Designing a minibinder against a Corynebacterium glutaredoxin domain

A tyrosine on an exposed strand marks this site on a glutaredoxin domain-containing protein from Corynebacterium. The starting design, a 79-residue minibinder, pairs its fourth strand with the target's strand and lays its second helix over the tyrosine and its aromatic neighbors. All structures and binding effects here are computed, and none is measured.

Target sequence: MNINNGVTLYTKDNCPNCTKMKRALDTKNVPYTEVTITPNIATWAKSEGLLQAPILAINTGTSEYLSGGFDRYGVTFAAEHFGGDND

Starting binder: DEYIIPRVLPGKNGPVPVVIIVGKNVLTIIVRPDGNTYIMRLPSPKAREKLPELLKAKSADDFIERQFKVAKEVEKLLQ

Structure prediction before any mutation:
């Protein structure tokens, strides 16, 4: 499955770490697409070894980054590429 | 199809598995600290040049910082 350019966050209902991840991305002014995890997405995530929601997917145009669970490193990486201006 | 470099690095809560998959076109880095999984895919010709920098890491946190630095360096070399 190809990762779209930019930041995509795959979430599910009743997911505290999904809520924490959205707040972290919002704090850094990172635009992202939120996608509810479907069975096909879950199958893809398991094939990558990503067993915990949320699934963070970043495509910078050059590099791809994926993580499962709450991930501060991924938020920082996303902010560096897509975050709001600091001037 | 090239080769795999497995490592185990010290982490905050015990040893952390790290795998670097060196492919012809894509270098894949998988780091598994504390039950989480982080996967980085970099364009292989330029990312291979940065393998020594990745392999110098002395801890999992050091490795993770280095992989993000390498990603930015590779992007700069390509654009």
């Amino acid at each position: 499955m190809n990762i779209n350019n930019g930041v995509t966050l795959y979430t599910k209902d009743n997911c505290p770490n999904c809520t924490k991840m959205k707040r972290a991305l919002d704090t850094k002014n990172v635009p992202y697409t939120e996608v509810t995890i479907t069975p096909n997405i879950a199958t893809w995530a398991k094939s990558e070894g990503l067993l915990q929601a949320p699934i963070l997917a970043i495509n910078t145009g050059t590099s791809e980054y994926l993580s499962g669970g709450f991930d501060r490193y991924g938020v920082t990486f996303a902010a560096e590429h897509f975050g709001g201006d600091n001037d | 199809d090239e080769y795999i470099i497995p490592r185990v690095l010290p982490g905050k809560n015990g040893p952390v598995p790290v795998v670097i998959i060196v492919g012809k076109n894509v270098l894949t880095i998988i780091v598994r600290p504390d039950g989480n999984t982080y996967i980085m895919r970099l364009p292989s010709p330029k990312a291979r040049e940065k393998l020594p920098e990745l392999l110098k890491a002395k801890s999992a946190d050091d490795f993770i910082e280095r992989q993000f630095k390498v990603a930015k360096e590779v992007e700069k070399l390509l654009q």

The tyrosine is the target's Y65, and its neighbors are Y73 and F77. Binder positions 37 to 43 lie on the pairing strand, 36 in the loop before it, and 61 to 78 on the helix. Each mutant is compared with the baseline, the best design so far. Mutations are always in the binder, and the residues they touch belong to the target.

The first mutant combines N36T, Y38P and K72Y. N36 only grazes the target, Y38 lies against Y65, S67, D71 and Y73, and K72 forms a salt bridge with E80. The calculation strongly disfavors it. Y72 rests on E80 and H81, P38 keeps only Y65, and binder T37 loses its backbone hydrogen bond to the target's G68. Proline probably disturbs the strand pairing.

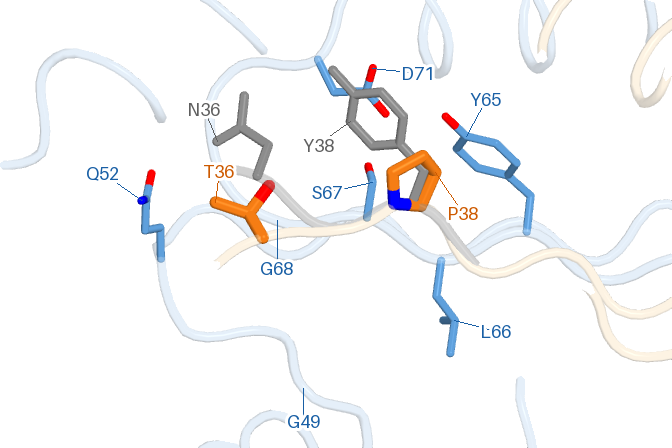
Y38P and N36T near the target's Q52, Y65, S67 and D71, with old side chains gray, new ones orange and target residues blue. Only one of the repeated predictions is pictured each time, with dashes for its possible hydrogen bonds; the text goes by what most predictions agree on, which may be fewer bonds.

Y38W, R41G and P43H all alter the strand, where Y38 covers Y65 and Y73, R41 forms salt bridges with E48 and E64, and P43 rests on T62. The predicted loss is large. W38 keeps the tyrosine's partners and H43 adds hydrogen bonds to T62 and E64, but G41 has no salt bridges. Glycine's flexibility may also loosen the strand.

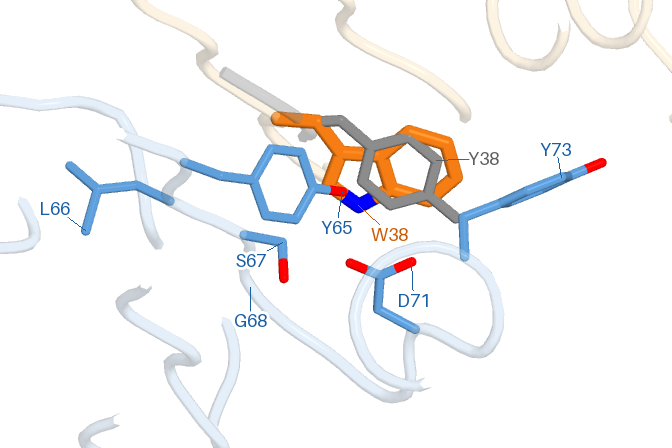
Y38W beside the target's Y65, S67, D71 and Y73.

Next come N36Q, M40D and L42R. M40 packs against Y65 and F77, while N36 and L42 make only glancing contact. This mutant comes out far behind in the prediction. It has no reliable modelled placement, so new contacts cannot be read, though an aspartate against aromatic rings is a plausible cause.

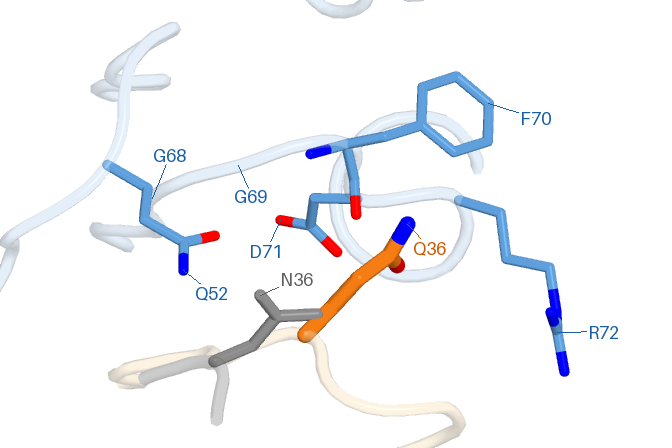
N36Q with the target's Q52, G68, G69 and F70.

N36D, R41M and E75Q replace the loop asparagine, the arginine bridging E48 and E64, and a glutamate hydrogen-bonded to T60 and H81. Binding is predicted to be much worse. M41 lies against E64 without pairing charges, and Q75 keeps the bond to H81 but not T60. Removing a positive charge and adding a negative one may suit this acidic site poorly.

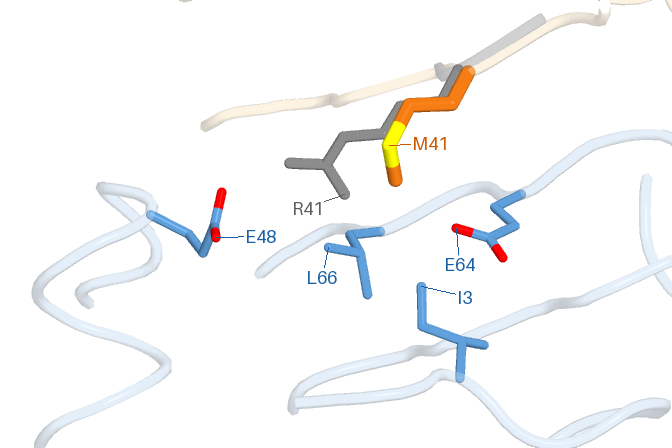
R41M near the target's E48, E64 and L66.

On the helix, F68Q, A71M and E75R change the phenylalanine packed among Y65, Y73 and F77, the alanine against F77, and the glutamate beside H81. The result is a large predicted loss. Q68 retains only F77, M71 meets S63 instead, and R75 touches H81 without a hydrogen bond. Broken aromatic packing is the likely cost.

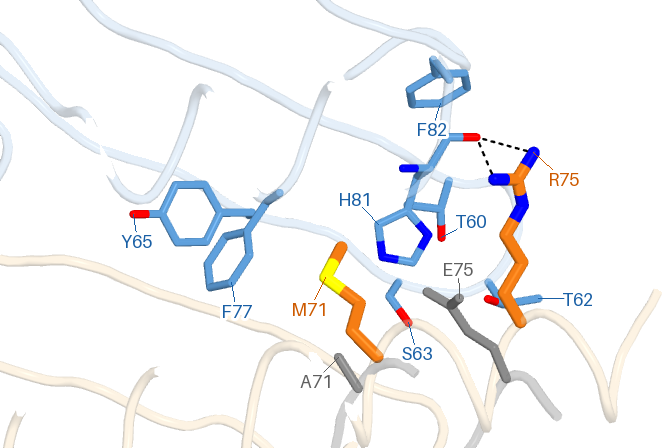
E75R and A71M among the target's T62, S63, F77 and H81.

Y38D, I39A and E75G shorten the tyrosine over Y65 and Y73, the isoleucine against E48, L50 and L66, and the glutamate bonded to T60 and H81. The calculation puts this mutant far behind. D38 sits near the target's like-charged D71, A39 keeps only its backbone bond to L66, and G75 hardly reaches the target. Repulsion and lost packing probably add up.

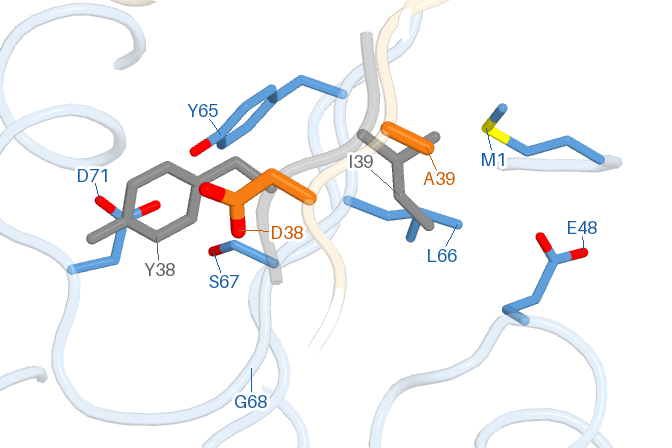
Y38D and I39A with the target's E48, Y65, L66 and D71.

In N36H, M40E and Q67R, the methionine on Y65 and F77 changes along with N36 and Q67, both at the fringe. The mutant is predicted to bind much worse. H36 gains a hydrogen bond to Q52 and R67 still just brushes Y65, but E40 loses F77. As with aspartate, a charge seems ill suited to this nonpolar spot.

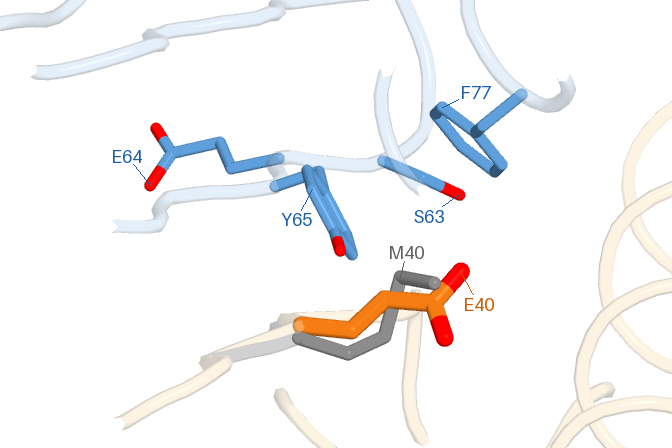
M40E beside the target's Y65 and F77.

M40L, R41K and E75A revisit that methionine, the arginine at E48 and E64, and the glutamate at T60 and H81. The prediction is essentially unchanged, and the baseline stays. L40 preserves the packing on Y65 and F77, while K41 forms no salt bridge and A75 no hydrogen bond. Those polar contacts appear dispensable here, which suggests that their loss alone does not explain the earlier results.

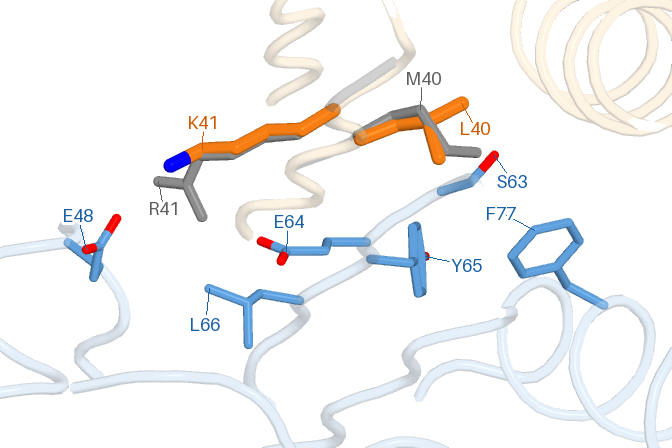
M40L and R41K with the target's E48, E64, Y65 and F77.

L42S, D61N and K72P replace a leucine grazing S63, an aspartate hydrogen-bonded to Y73, and the lysine paired with E80. They are heavily disfavored by the calculation. S42 bonds to S63 and N61 still bonds to Y73, but P72 leaves E80 for T62. Proline probably distorts the helix.

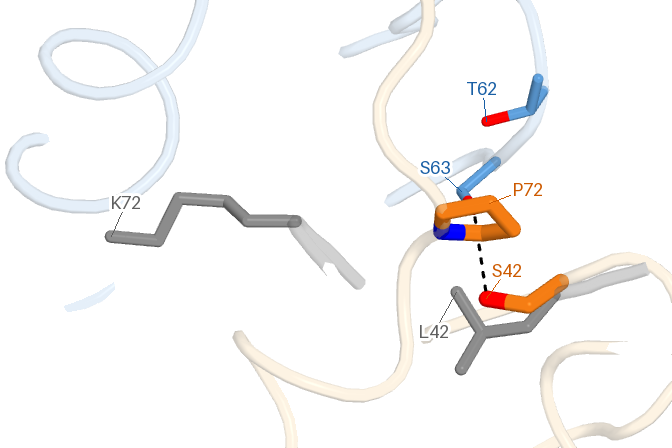
K72P and L42S near the target's T62 and S63, with the old binder laid onto the new pose.

Y38L, R41K and V74L change the tyrosine spanning Y65, S67, D71 and Y73, the arginine bridging E48 and E64, and a valine with no lasting target contact. This mutant is predicted to bind better, and all its mutations enter the baseline. L38 packs on just Y65 and Y73, K41 pairs with E48, and L74 skims T62. Binder N36 gains a hydrogen bond to the backbone of F70, perhaps because leucine lets the loop settle, although no mutation can be credited alone.

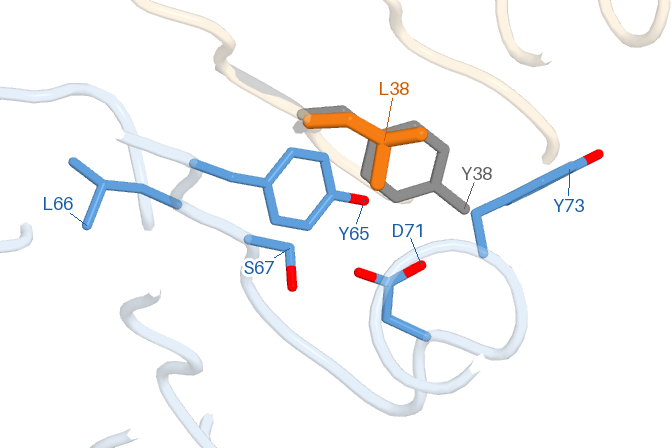
Y38L beside the target's Y65, S67, D71 and Y73.

P43K, E75L and L78D act where P43 and L78 now rest on T62 and E75 bonds to H81. The outcome is a predicted gain, and this mutant becomes the baseline. K43 makes a backbone hydrogen bond with T62 and a salt bridge with E64, while K41 lets go of E48. L75 touches only lightly, and D78 stays on T62. Unlike proline, lysine can donate a backbone hydrogen bond, so longer strand pairing may contribute.

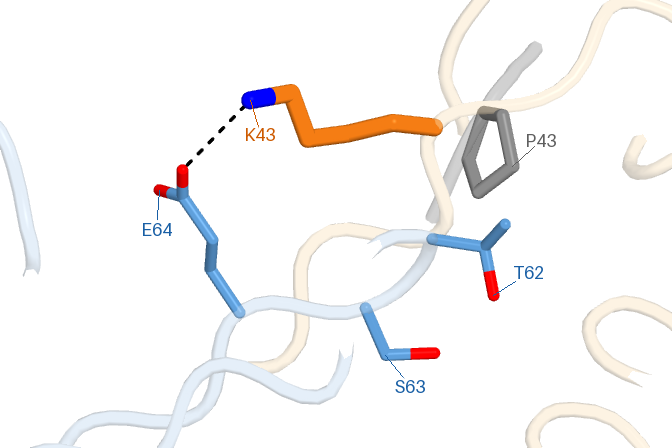
P43K with the target's T62, S63 and E64.

L38K, L42F and L74K replace the leucine on Y65 and Y73 and the leucines skimming T62. The prediction drops sharply. F42 remains marginal and K74 has no stable contact. K38 gains a salt bridge to the target's D71 but loses Y73, and binder N36 loses its bond to F70. The charge pair apparently cannot make up for the losses.

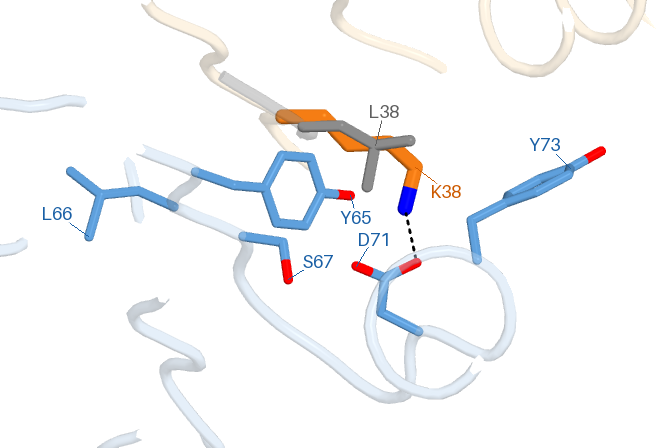
L38K near the target's Y65, D71 and Y73.

L38Y, K41T and L42Y restore the original tyrosine over Y65 and Y73, and replace a lysine backbone-bonded to E64 and a leucine grazing T62 and S63. The mutant falls far behind in the prediction. Y38 regains S67 and D71, and T41 and Y42 keep their predecessors' contacts. The loop's bond to F70 disappears again, but the contacts otherwise explain little.

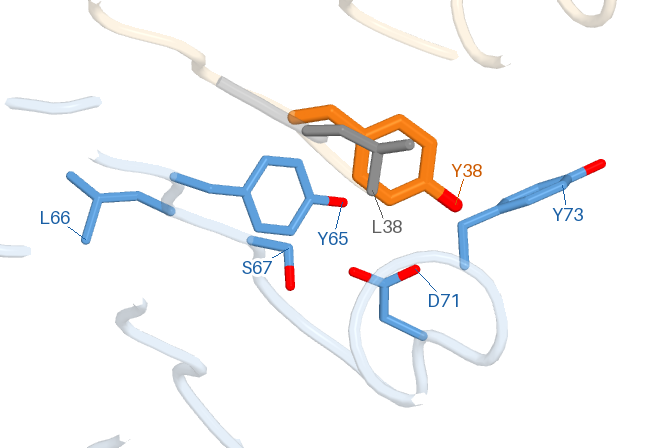
L38Y beside the target's Y65, S67, D71 and Y73.

T37I, L38F and L75G alter the threonine on L50, the leucine on Y65 and Y73, and the leucine lightly touching T60, T62 and H81. Much weaker binding is predicted. F38 spreads as tyrosine does, I37 shifts to G49, and the contacts with L50 and F70 go. Bulk may displace this end of the strand, and G75 may weaken the helix.

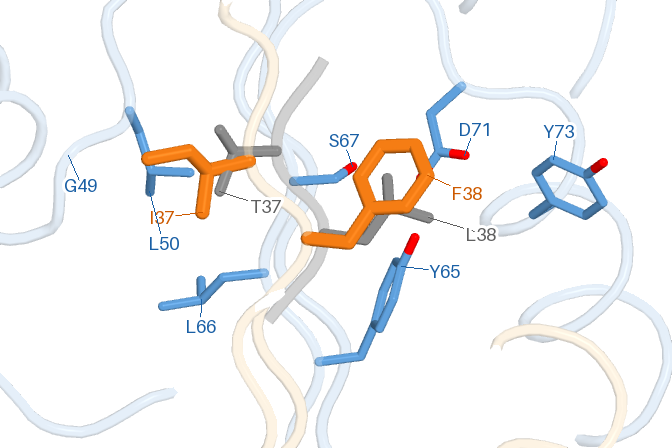
L38F and T37I among the target's G49, L50, Y65 and Y73.

With L38V, K41R and L74T, the residues replaced touch Y65 and Y73, the backbone of E64, and the edge of T62, respectively. The calculation disfavors the set by a wide margin. R41 recovers the salt bridges to E48 and E64 and T74 stays marginal, yet V38 misses Y73 and the bond to F70 is lost. Valine may be too short.

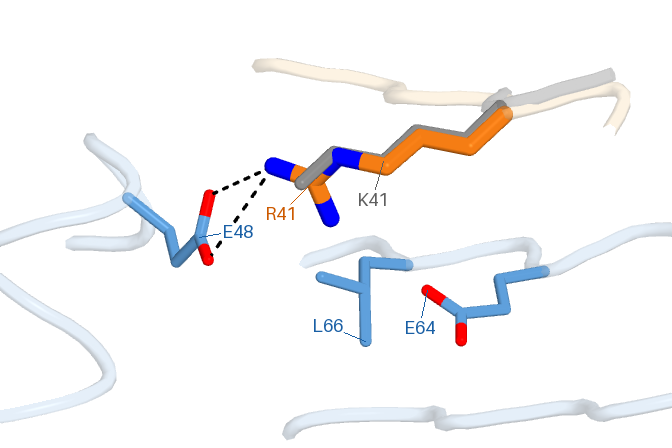
K41R with the target's E48, E64 and L66.

L38D, L75M and D78E change the leucine on Y65 and Y73, the leucine near H81, and the aspartate on T62. A large predicted loss follows. M75 packs on H81 and E78 keeps T62. D38 hydrogen-bonds to Y65 but loses Y73 and approaches the target's D71, so repulsion is again a likely factor. The bond to F70 also goes.

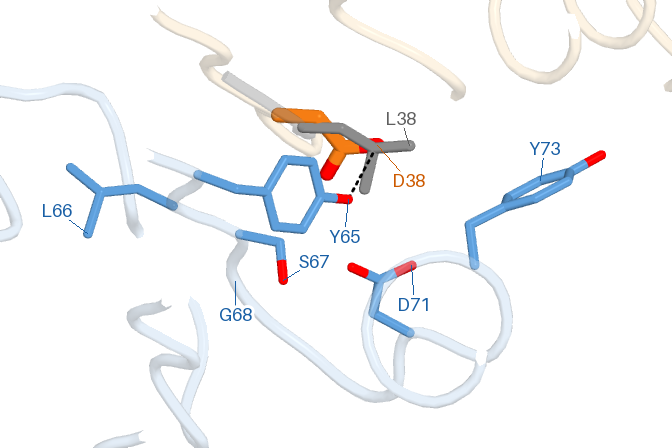
L38D near the target's Y65, D71 and Y73.

K43L, I64V and L75S replace the lysine paired with E64, an isoleucine on Y73, and the leucine near H81. This mutant is predicted to bind worse. L43 keeps the backbone bond to T62, V64 still packs on Y73, and S75 makes little contact. The missing salt bridge may matter, as may binder D78 leaving T62.

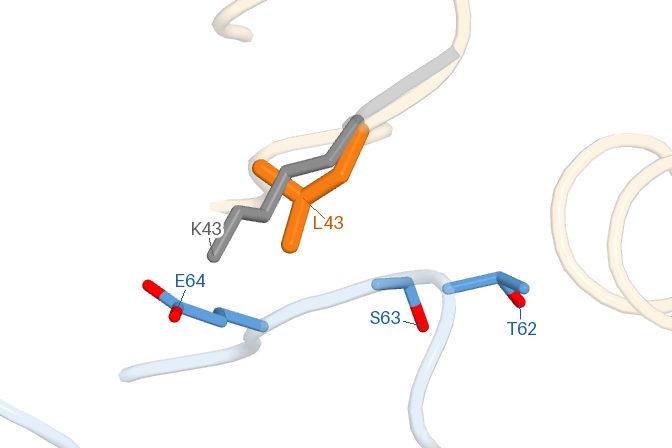
K43L with the target's T62, S63 and E64.

The best design carries Y38L, R41K, P43K, V74L, E75L and L78D. It has a confidently modelled interface and is predicted to bind far better than the start.

Final binder: DEYIIPRVLPGKNGPVPVVIIVGKNVLTIIVRPDGNTLIMKLKSPKAREKLPELLKAKSADDFIERQFKVAKELLKLDQ

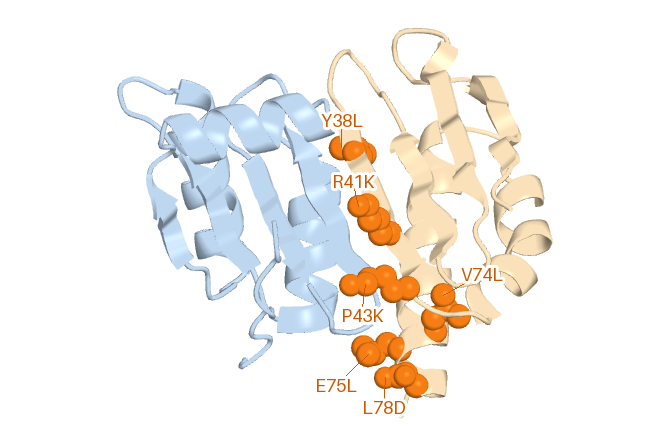
The whole final complex, with the target pale blue, the binder pale orange and side chains that differ from the start as orange spheres.

The predictions favor a binder strand whose positions 37, 39, 41 and 43 pair with the backbone of the target's G68, L66, E64 and T62. They favor nonpolar cover for the target's Y65, Y73 and F77, supplied by leucine at binder position 38, methionine or leucine at 40, and the helix's I64, F68 and A71. Binder T37 and I39 cover the target's L50. Around this core, the best design pairs binder K43 with the target's E64, D61 with R72, and K72 with E80, while N36 bonds to the backbone of F70.

Since mutations always come in groups, single preferences remain inferences. The predictions argue against acids at binder positions 38 and 40, proline at 38 or 72, glycine at 41 or 75, and a polar residue at 68. At 38 they favor leucine's fit over the wider reach of an aromatic ring or an extra salt bridge.